The target was the bacterial nitrogen regulatory protein P-II.

Target sequence: MQMLVIVLNRIEKLNDLLLELSNNNIVTGTIIDSSGMAKTLVDFYPNSLLFGSLRTILGENRPFNKTIFIVLPDEKVPLAMECVRKVSSEINGENVGVMFTIPVNHFESLNIQGS

Starting nanobody (VHH), numbered sequentially along the chain: EVQLVESGGGLVQPGGSLRLSCAASGRTFRLFAMAWFRQAPGQEREFVAGIILSDGRTLYADSVRGRFTNSRDNSKNTLYLQMNSLRAEDTAVYYCAANLFNVIGGGEDPHIYIYWGQGTLVTVSS

Predicted complex (target, then binder):
């Protein structure tokens, strides 16, 4: 078992990513709102000349990313990563996001009791 | 895939009531949540109400809290929106939406919803 972590800075592509994963039967996962360190520094120090160029690069005051956690069997991880690559390749420009995997030593579903 | 079809829209007087339905078909057993959005002419699409399908927990926009109620039938194939005490500002096309993924915060963000219906018109006029 591994957890695929996807930090998507271009949130306009979130729908496309979720649809691509769903089409490949990857339909489990958790999405949270998140912000990167650069955005946090700009927001925390609005008058800083040091962070002025970051403010220009970041643009609008909306959240700049979503973070997605997907726990998968090892054999499904390559497929999930390919889904991310496919959607990411359709995005022009920089600052698309990052993805990485981490090992999951133990995994348990907490919905053992049926409804 | 999942298809969503809204129905139950129509013309109603201020203070009246209306019940919208969203019929879901296809691979609906994988749905995590469903939601109602609405769009008035010249306005952005706005969140109205959402429901977690596993346990029925709901979230309402402040503008409809206390007046609108989400519910579903026992089959979980149809979501209802009971709209009471309707006002002129409730006039809009109402859309049903659904997603597959757990979302912690931001459930009112339309970007998380994969499936959308075609909409049903609700008109509140004297």
């Amino acid at each position: 078992m591994q957890m695929l972590v996807i930090v998507l800075n271009r949130i306009e592509k979130l729908n496309d990513l979720l649809l691509e994963l769903s089409n490949n039967n990857i339909v489990t996962g958790t999405i949270i709102d998140s912000s990167g360190m650069a955005k946090t520094l700009v927001d925390f120090y609005p008058n800083s000349l040091l962070f002025g160029s970051l403010r220009t690069i970041l643009g609008e005051n909306r959240p700049f990313n979503k973070t997605i956690f997907i726990v998968l069997p090892d054999e499904k991880v390559p497929l999930a990563m390919e889904c991310v690559r496919k959607v990411s390749s359709e995005i022009n420009g920089e600052n698309v996001g990052v993805m990485f995997t981490i090992p999951v030593n133990h995994f348990e579903s907490l919905n053992i009791q049926g409804s | 895939e999942v298809q969503l079809v809204e129905s139950g829209g129509g013309l109603v007087q201020p203070g009246g009531s209306l019940r919208l339905s969203c019929a879901a078909s296809g691979r609906t057993f994988r749905l995590f949540a469903m939601a109602w959005f609405r769009q008035a002419p010249g306005q952005e699409r706005e969140f109205v109400a959402g429901i977690i399908l596993s346990d029925g927990r709901t979230l309402y926009a402040d503008s409809v809290r206390g007046r609108f109620t989400n519910s579903r039938d026992n089959s979980k194939n149809t979501l209802y929106l009971q709209m009471n005490s309707l006002r002129a500002e409730d006039t809009a096309v109402y859309y049903c939406a659904a997603n597959l993924f757990n979302v912690i915060g931001g459930g009112e963000d339309p970007h998380i919803y994969i499936y959308w219906g075609q909409g049903t018109l609700v008109t509140v006029s004297s």

All structures and binding effects described here were predicted by a model, and experiments might show something different.

The first variant carried F101W, in the binder's CDR3 loop, and it scored below the starting design. Neither the original phenylalanine nor the larger tryptophan gave a complex that could be modelled with confidence, so there were no contacts to explain the difference. The starting design remained the current lead.

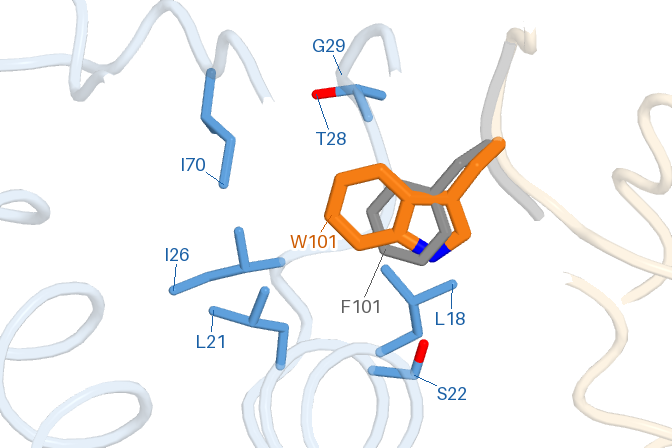
The binder mutation F101W is shown near target L18, S22 and I26, with the old side chain in gray, the new one in orange and target residues in blue. Each close-up shows one of several predicted models, with close polar atoms joined by dashes; only those that persist from model to model count as bonds in the text.

With F101Y at the same position, computed binding went up. Whereas the phenylalanine design had no reliable placement on the target, the tyrosine design settled into a defined site. Y101 formed hydrogen bonds to the backbone of target L18, S22 and I26, and packed against target L18, V27, T28, G29 and I31. Tyrosine differs from phenylalanine only by a hydroxyl group, which suggested that these polar contacts anchored a ring that was otherwise poorly held. This variant became the current lead.

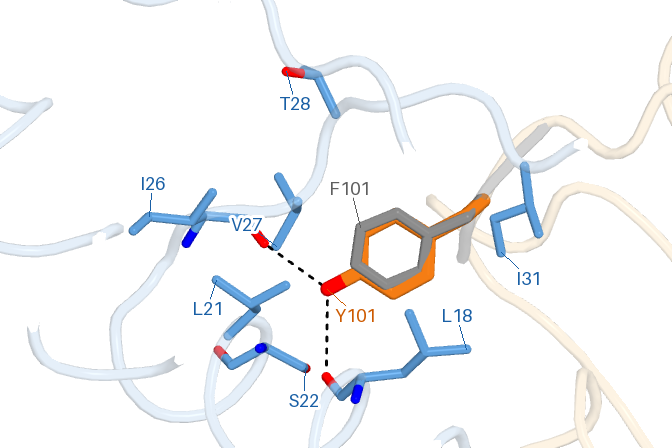
The binder mutation F101Y is shown among target L18, L21, S22, I26, V27, T28 and I31.

The neighboring CDR3 mutation N102E gave a variant that was superior by the score. Both asparagine and glutamate made backbone-to-backbone hydrogen bonds with target G29 and I31, as a strand does along the edge of a sheet, and both hydrogen-bonded to and rested against target T30. The contacts at position 102 therefore did not explain the gain. Farther along the loop, binder H111 acquired a contact with target I11, which may have reflected a small adjustment in how the loop sat. E102 was carried forward.

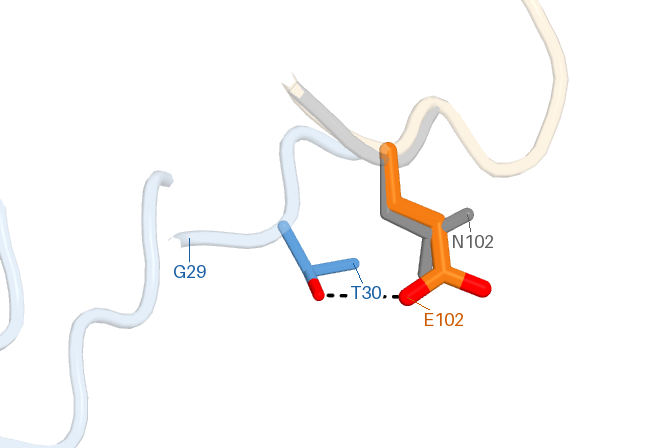
The binder mutation N102E is shown beside target G29 and T30.

Next came L100F, also in CDR3, and computed binding went down. Leucine had lain against target V27, but with phenylalanine the binder could no longer be placed reliably. A rigid aromatic ring may have been too bulky for this spot, immediately beside the anchoring tyrosine. The current lead kept L100.

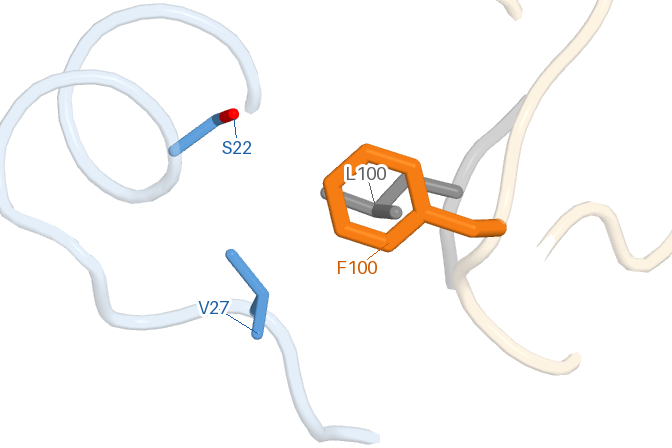
The binder mutation L100F is shown with target S22 and V27.

The Y101L variant scored far below the current lead. Tyrosine had joined hydrogen bonds to the target backbone with broad packing on target L18, V27, T28, G29 and I31, and its replacement left no dependable model of the complex. Leucine is hydrophobic, but it has neither a flat ring nor a hydroxyl. Together with the phenylalanine result, this implied that hydrophobic character alone was insufficient here. Y101 was retained.

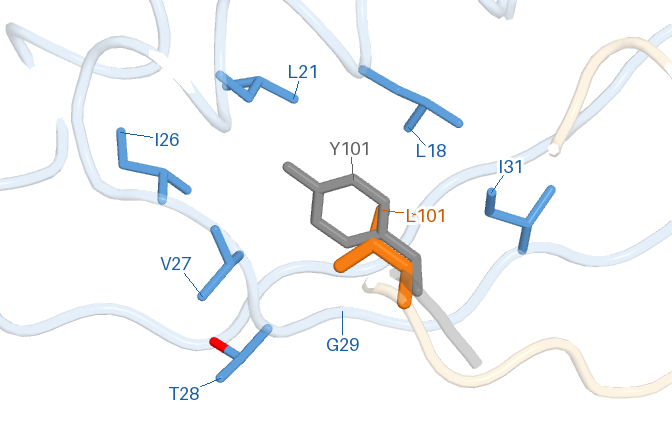
The binder mutation Y101L is shown among target L18, L21, I26, V27, T28, G29 and I31.

Two CDR3 mutations, L100T and Y113Q, were then made together, and the variant was far inferior by the score. In the current lead, L100 touched target V27 and the backbone of Y113 hydrogen-bonded to target N15. The double mutant had no well-defined position on the target. The shorter threonine may have weakened the contact with V27, or losing the aromatic ring at 113 may have altered the loop's shape, but the two effects could not be separated. Neither mutation was kept.

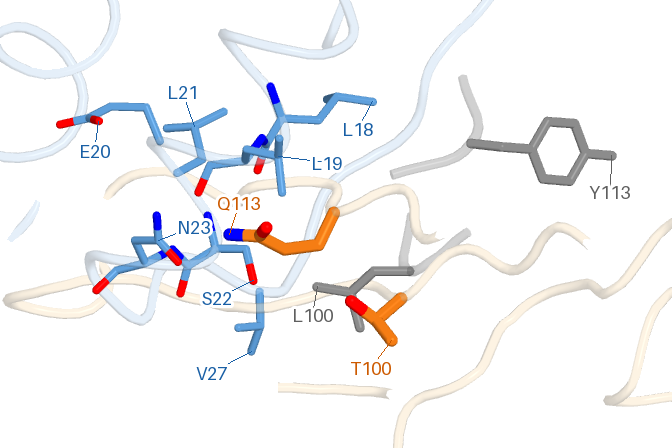
The binder mutations L100T and Y113Q are shown with the variant laid onto the earlier design's pose, near target L18 through N23 and V27.

Computed binding rose with I114M, near the end of CDR3. Methionine packed against the same residues of the target helix, L18 and L19, as isoleucine had, while the backbone hydrogen bond from binder Y113 to target N15 was lost. The improvement thus came without any new contact partner. One plausible reading was that the flexible, unbranched methionine fitted the two leucines better than the β-branched isoleucine did. The variant became the current lead, now carrying Y101, E102 and M114.

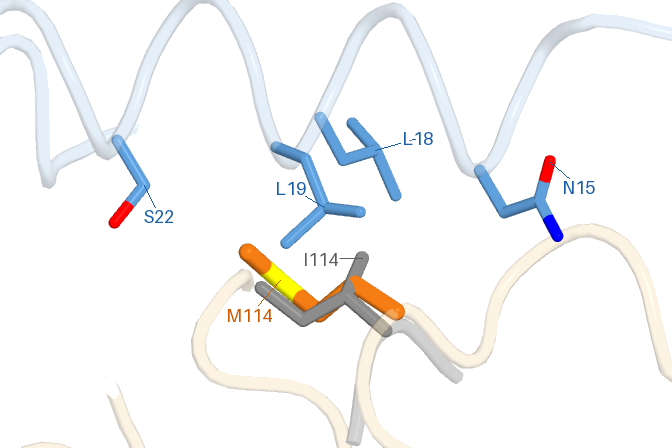
The binder mutation I114M is shown with target N15, L18, L19 and S22.

In CDR1, the mutation F32Y produced a variant that scored below the current lead. Neither residue made a lasting contact with the target, so the interface offered no direct explanation. This was the same chemical change that had helped at position 101, a reminder that the value of an added hydroxyl depends on its surroundings. F32 stayed in place.

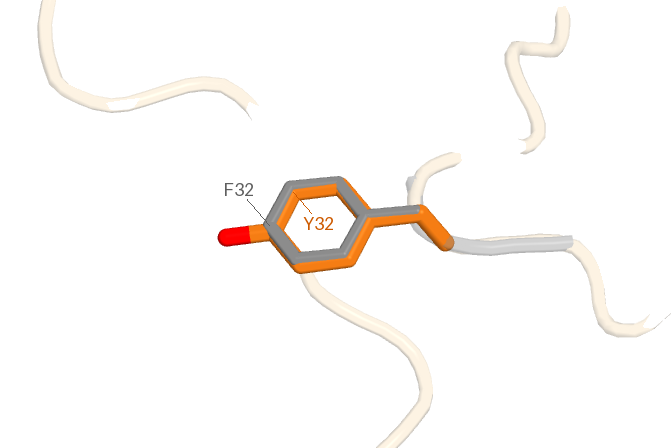
The binder mutation F32Y is shown, with no target residue close enough to be drawn.

The CDR3 mutation Y115F left computed binding essentially unchanged. Tyrosine and phenylalanine both leaned on L19 in the target helix. The ring apparently supplied this contact, with the hydroxyl contributing little. Since nothing was gained, the current lead retained Y115.

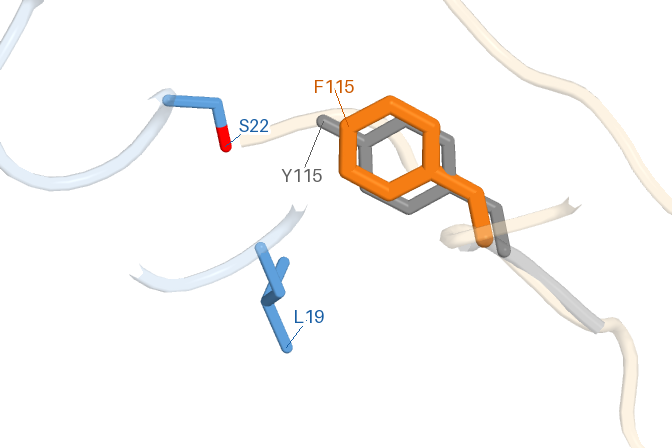
The binder mutation Y115F is shown beside target L19 and S22.

A variant with L100I scored about level with the current lead. Isoleucine preserved the contact that leucine had made with target V27. The two side chains have the same size and differ in where they branch, a distinction to which this contact seemed insensitive. The current lead was unchanged.

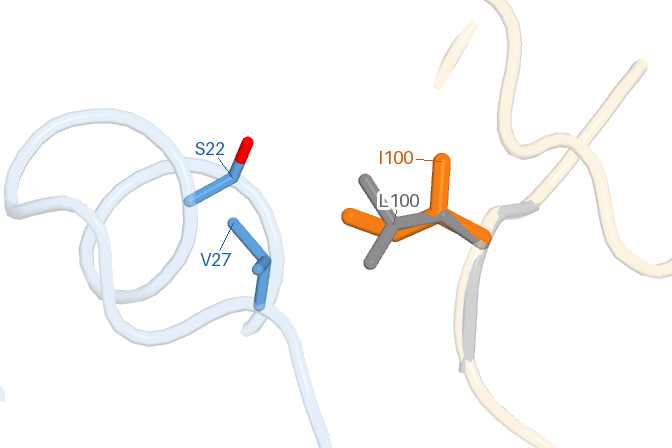
The binder mutation L100I is shown near target S22 and V27.

When Y101W was combined with M114I, computed binding fell sharply. Y101 had held the target backbone at L18, S22 and I26, and M114 had covered target L18 and L19, but the new variant yielded no trustworthy complex. M114I undid an earlier gain and probably contributed to the fall. However, an earlier lead with I114 had been placed confidently, and it differed from this variant only at position 101. That comparison pointed to tryptophan as the main problem, perhaps because its larger ring system could not reproduce the hydrogen bonds of the tyrosine hydroxyl. Both mutations were discarded.

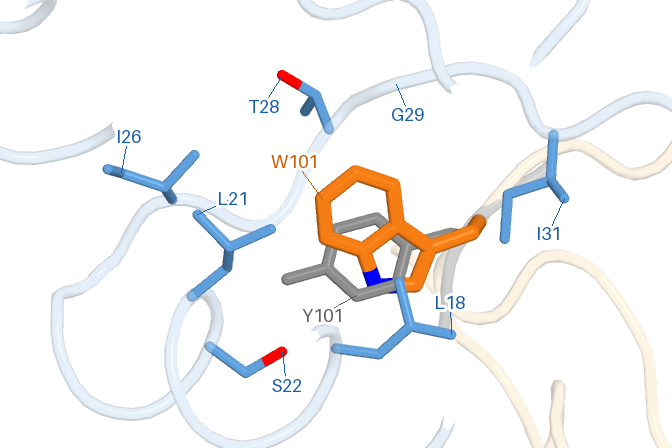
The binder mutation Y101W is shown among target L18, L21, S22, I26, T28, G29 and I31.

The L100Q variant was neither superior nor inferior by the score. Its contacts nevertheless differed: in place of leucine's packing on target V27, glutamine formed hydrogen bonds to target S22 and to the backbone of V27. The polar contacts appeared to compensate for the lost hydrophobic one without exceeding it. Such an even exchange is chemically reasonable, because an amide must give up hydrogen bonds to water in order to make them with a protein. The current lead again kept L100.

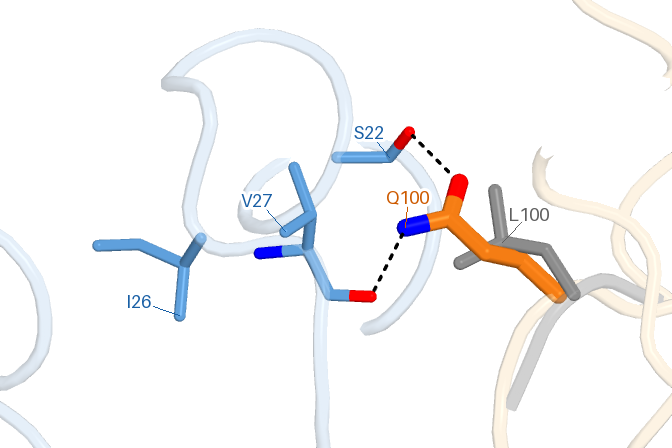
The binder mutation L100Q is shown with target S22, I26 and V27.

Farther along CDR3, V103N sent computed binding steeply down. Valine had packed against I31 in the target strand, whereas the asparagine variant could not be positioned with any certainty. Valine is nonpolar and favors an extended backbone, while asparagine is polar and less suited to strands. The mutation may therefore have both removed a hydrophobic contact and disturbed the backbone pairing next to it. V103 was retained.

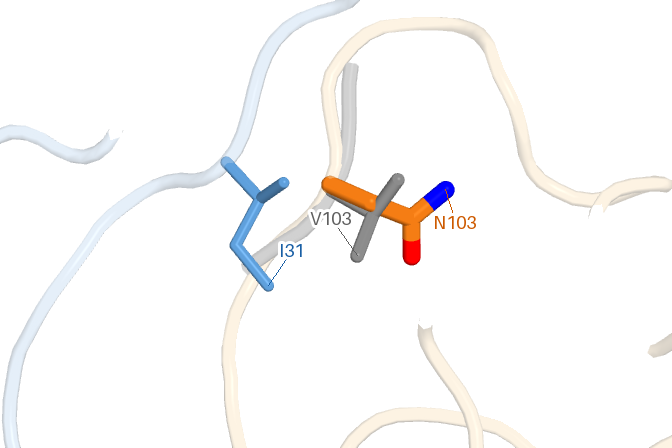
The binder mutation V103N is shown beside target I31.

The CDR3 pair N99I and L100I scored above the current lead. N99 had made no persistent contact with the target, and I99 only grazed target L18 and I31. I100 lay against target V27, as leucine had. Elsewhere, binder Y101 lost its contact with target I31, and binder H111 lost one with target L14. Because L100I alone had made no appreciable difference, the gain probably arose from N99I, either by itself or in concert with its neighbor. A nonpolar residue may have suited the space near target L18 and I31, although such faint contacts were weak evidence for a mechanism. Both mutations entered the current lead.

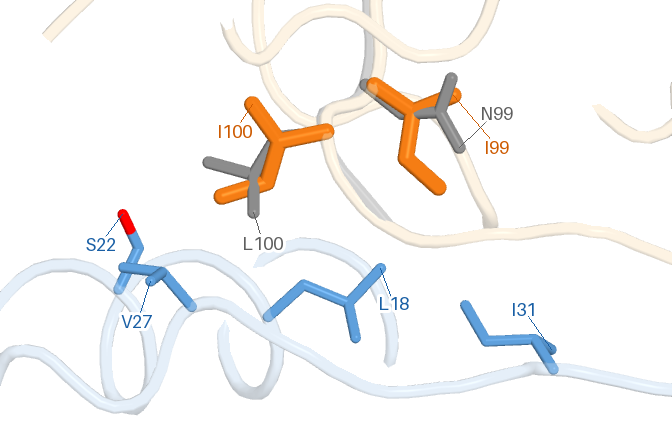
The binder mutations N99I and L100I are shown with target L18, S22, V27 and I31.

The CDR3 mutation I104P proved far inferior by the score. Isoleucine had packed against target T30 and I32, and its backbone had hydrogen-bonded to that of target I31. With proline, no convincing arrangement of the two proteins emerged. Proline lacks an amide hydrogen and restricts the backbone's angles, so it probably disrupted the strand pairing as well as removing the isoleucine's packing surface. I104 was kept.

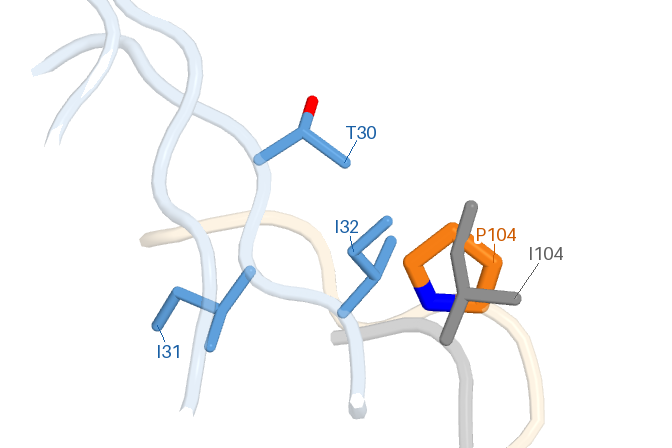
The binder mutation I104P is shown alongside target T30, I31 and I32.

The best design overall carried N99I, L100I, F101Y, N102E and I114M, all in CDR3. It scored far above the starting nanobody and, unlike it, had a confidently predicted interface.

Final sequence: EVQLVESGGGLVQPGGSLRLSCAASGRTFRLFAMAWFRQAPGQEREFVAGIILSDGRTLYADSVRGRFTNSRDNSKNTLYLQMNSLRAEDTAVYYCAAIIYEVIGGGEDPHIYMYWGQGTLVTVSS

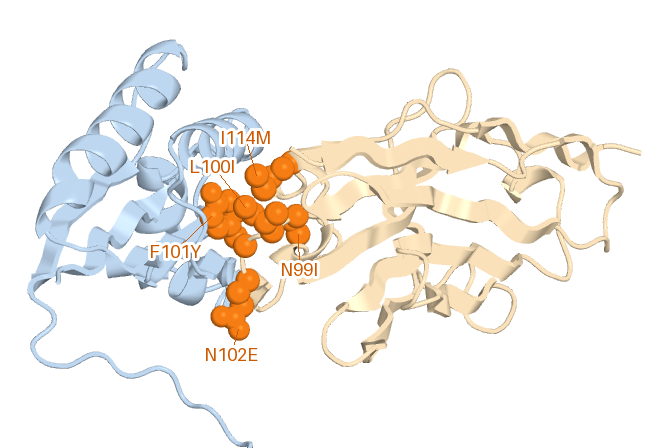
The whole final complex is shown with the target in pale blue, the binder in pale orange and the side chains that differ from the start as orange spheres.

Taken together, the predictions favored a binder whose CDR3 engaged both the target helix around L18 to S22 and the strand around T30 to D33. The clearest preference was for tyrosine at binder position 101, where the ring packed against target L18 and V27 to G29 while the hydroxyl reached the target backbone. Beside it, binder residues 102 to 104 ran along the target strand, with backbone hydrogen bonds to G29 and I31. Glutamate was preferred to asparagine at 102, and the nonpolar, β-branched V103 and I104 covered target T30, I31 and I32.

On the helix, the predictions favored hydrophobic side chains against target L18 and L19: methionine over isoleucine at binder position 114, and either tyrosine or phenylalanine at 115. Binder position 100 accepted leucine, isoleucine or glutamine, and isoleucine at 99 was favored in the company of I100. The modelled interface also included binder R30 against target V27, a hydrogen bond from the binder G106 backbone to target D33, a salt bridge from binder D109 to target K66, and contacts of binder H111 with target I11, E12 and N15. These binder positions were never varied, so their preferences remained unknown.

For predicted binding, the changes to avoid in the binder were phenylalanine, leucine or tryptophan at 101, asparagine at 103, proline at 104, phenylalanine at 100, tyrosine at 32, and the combination of T100 with Q113.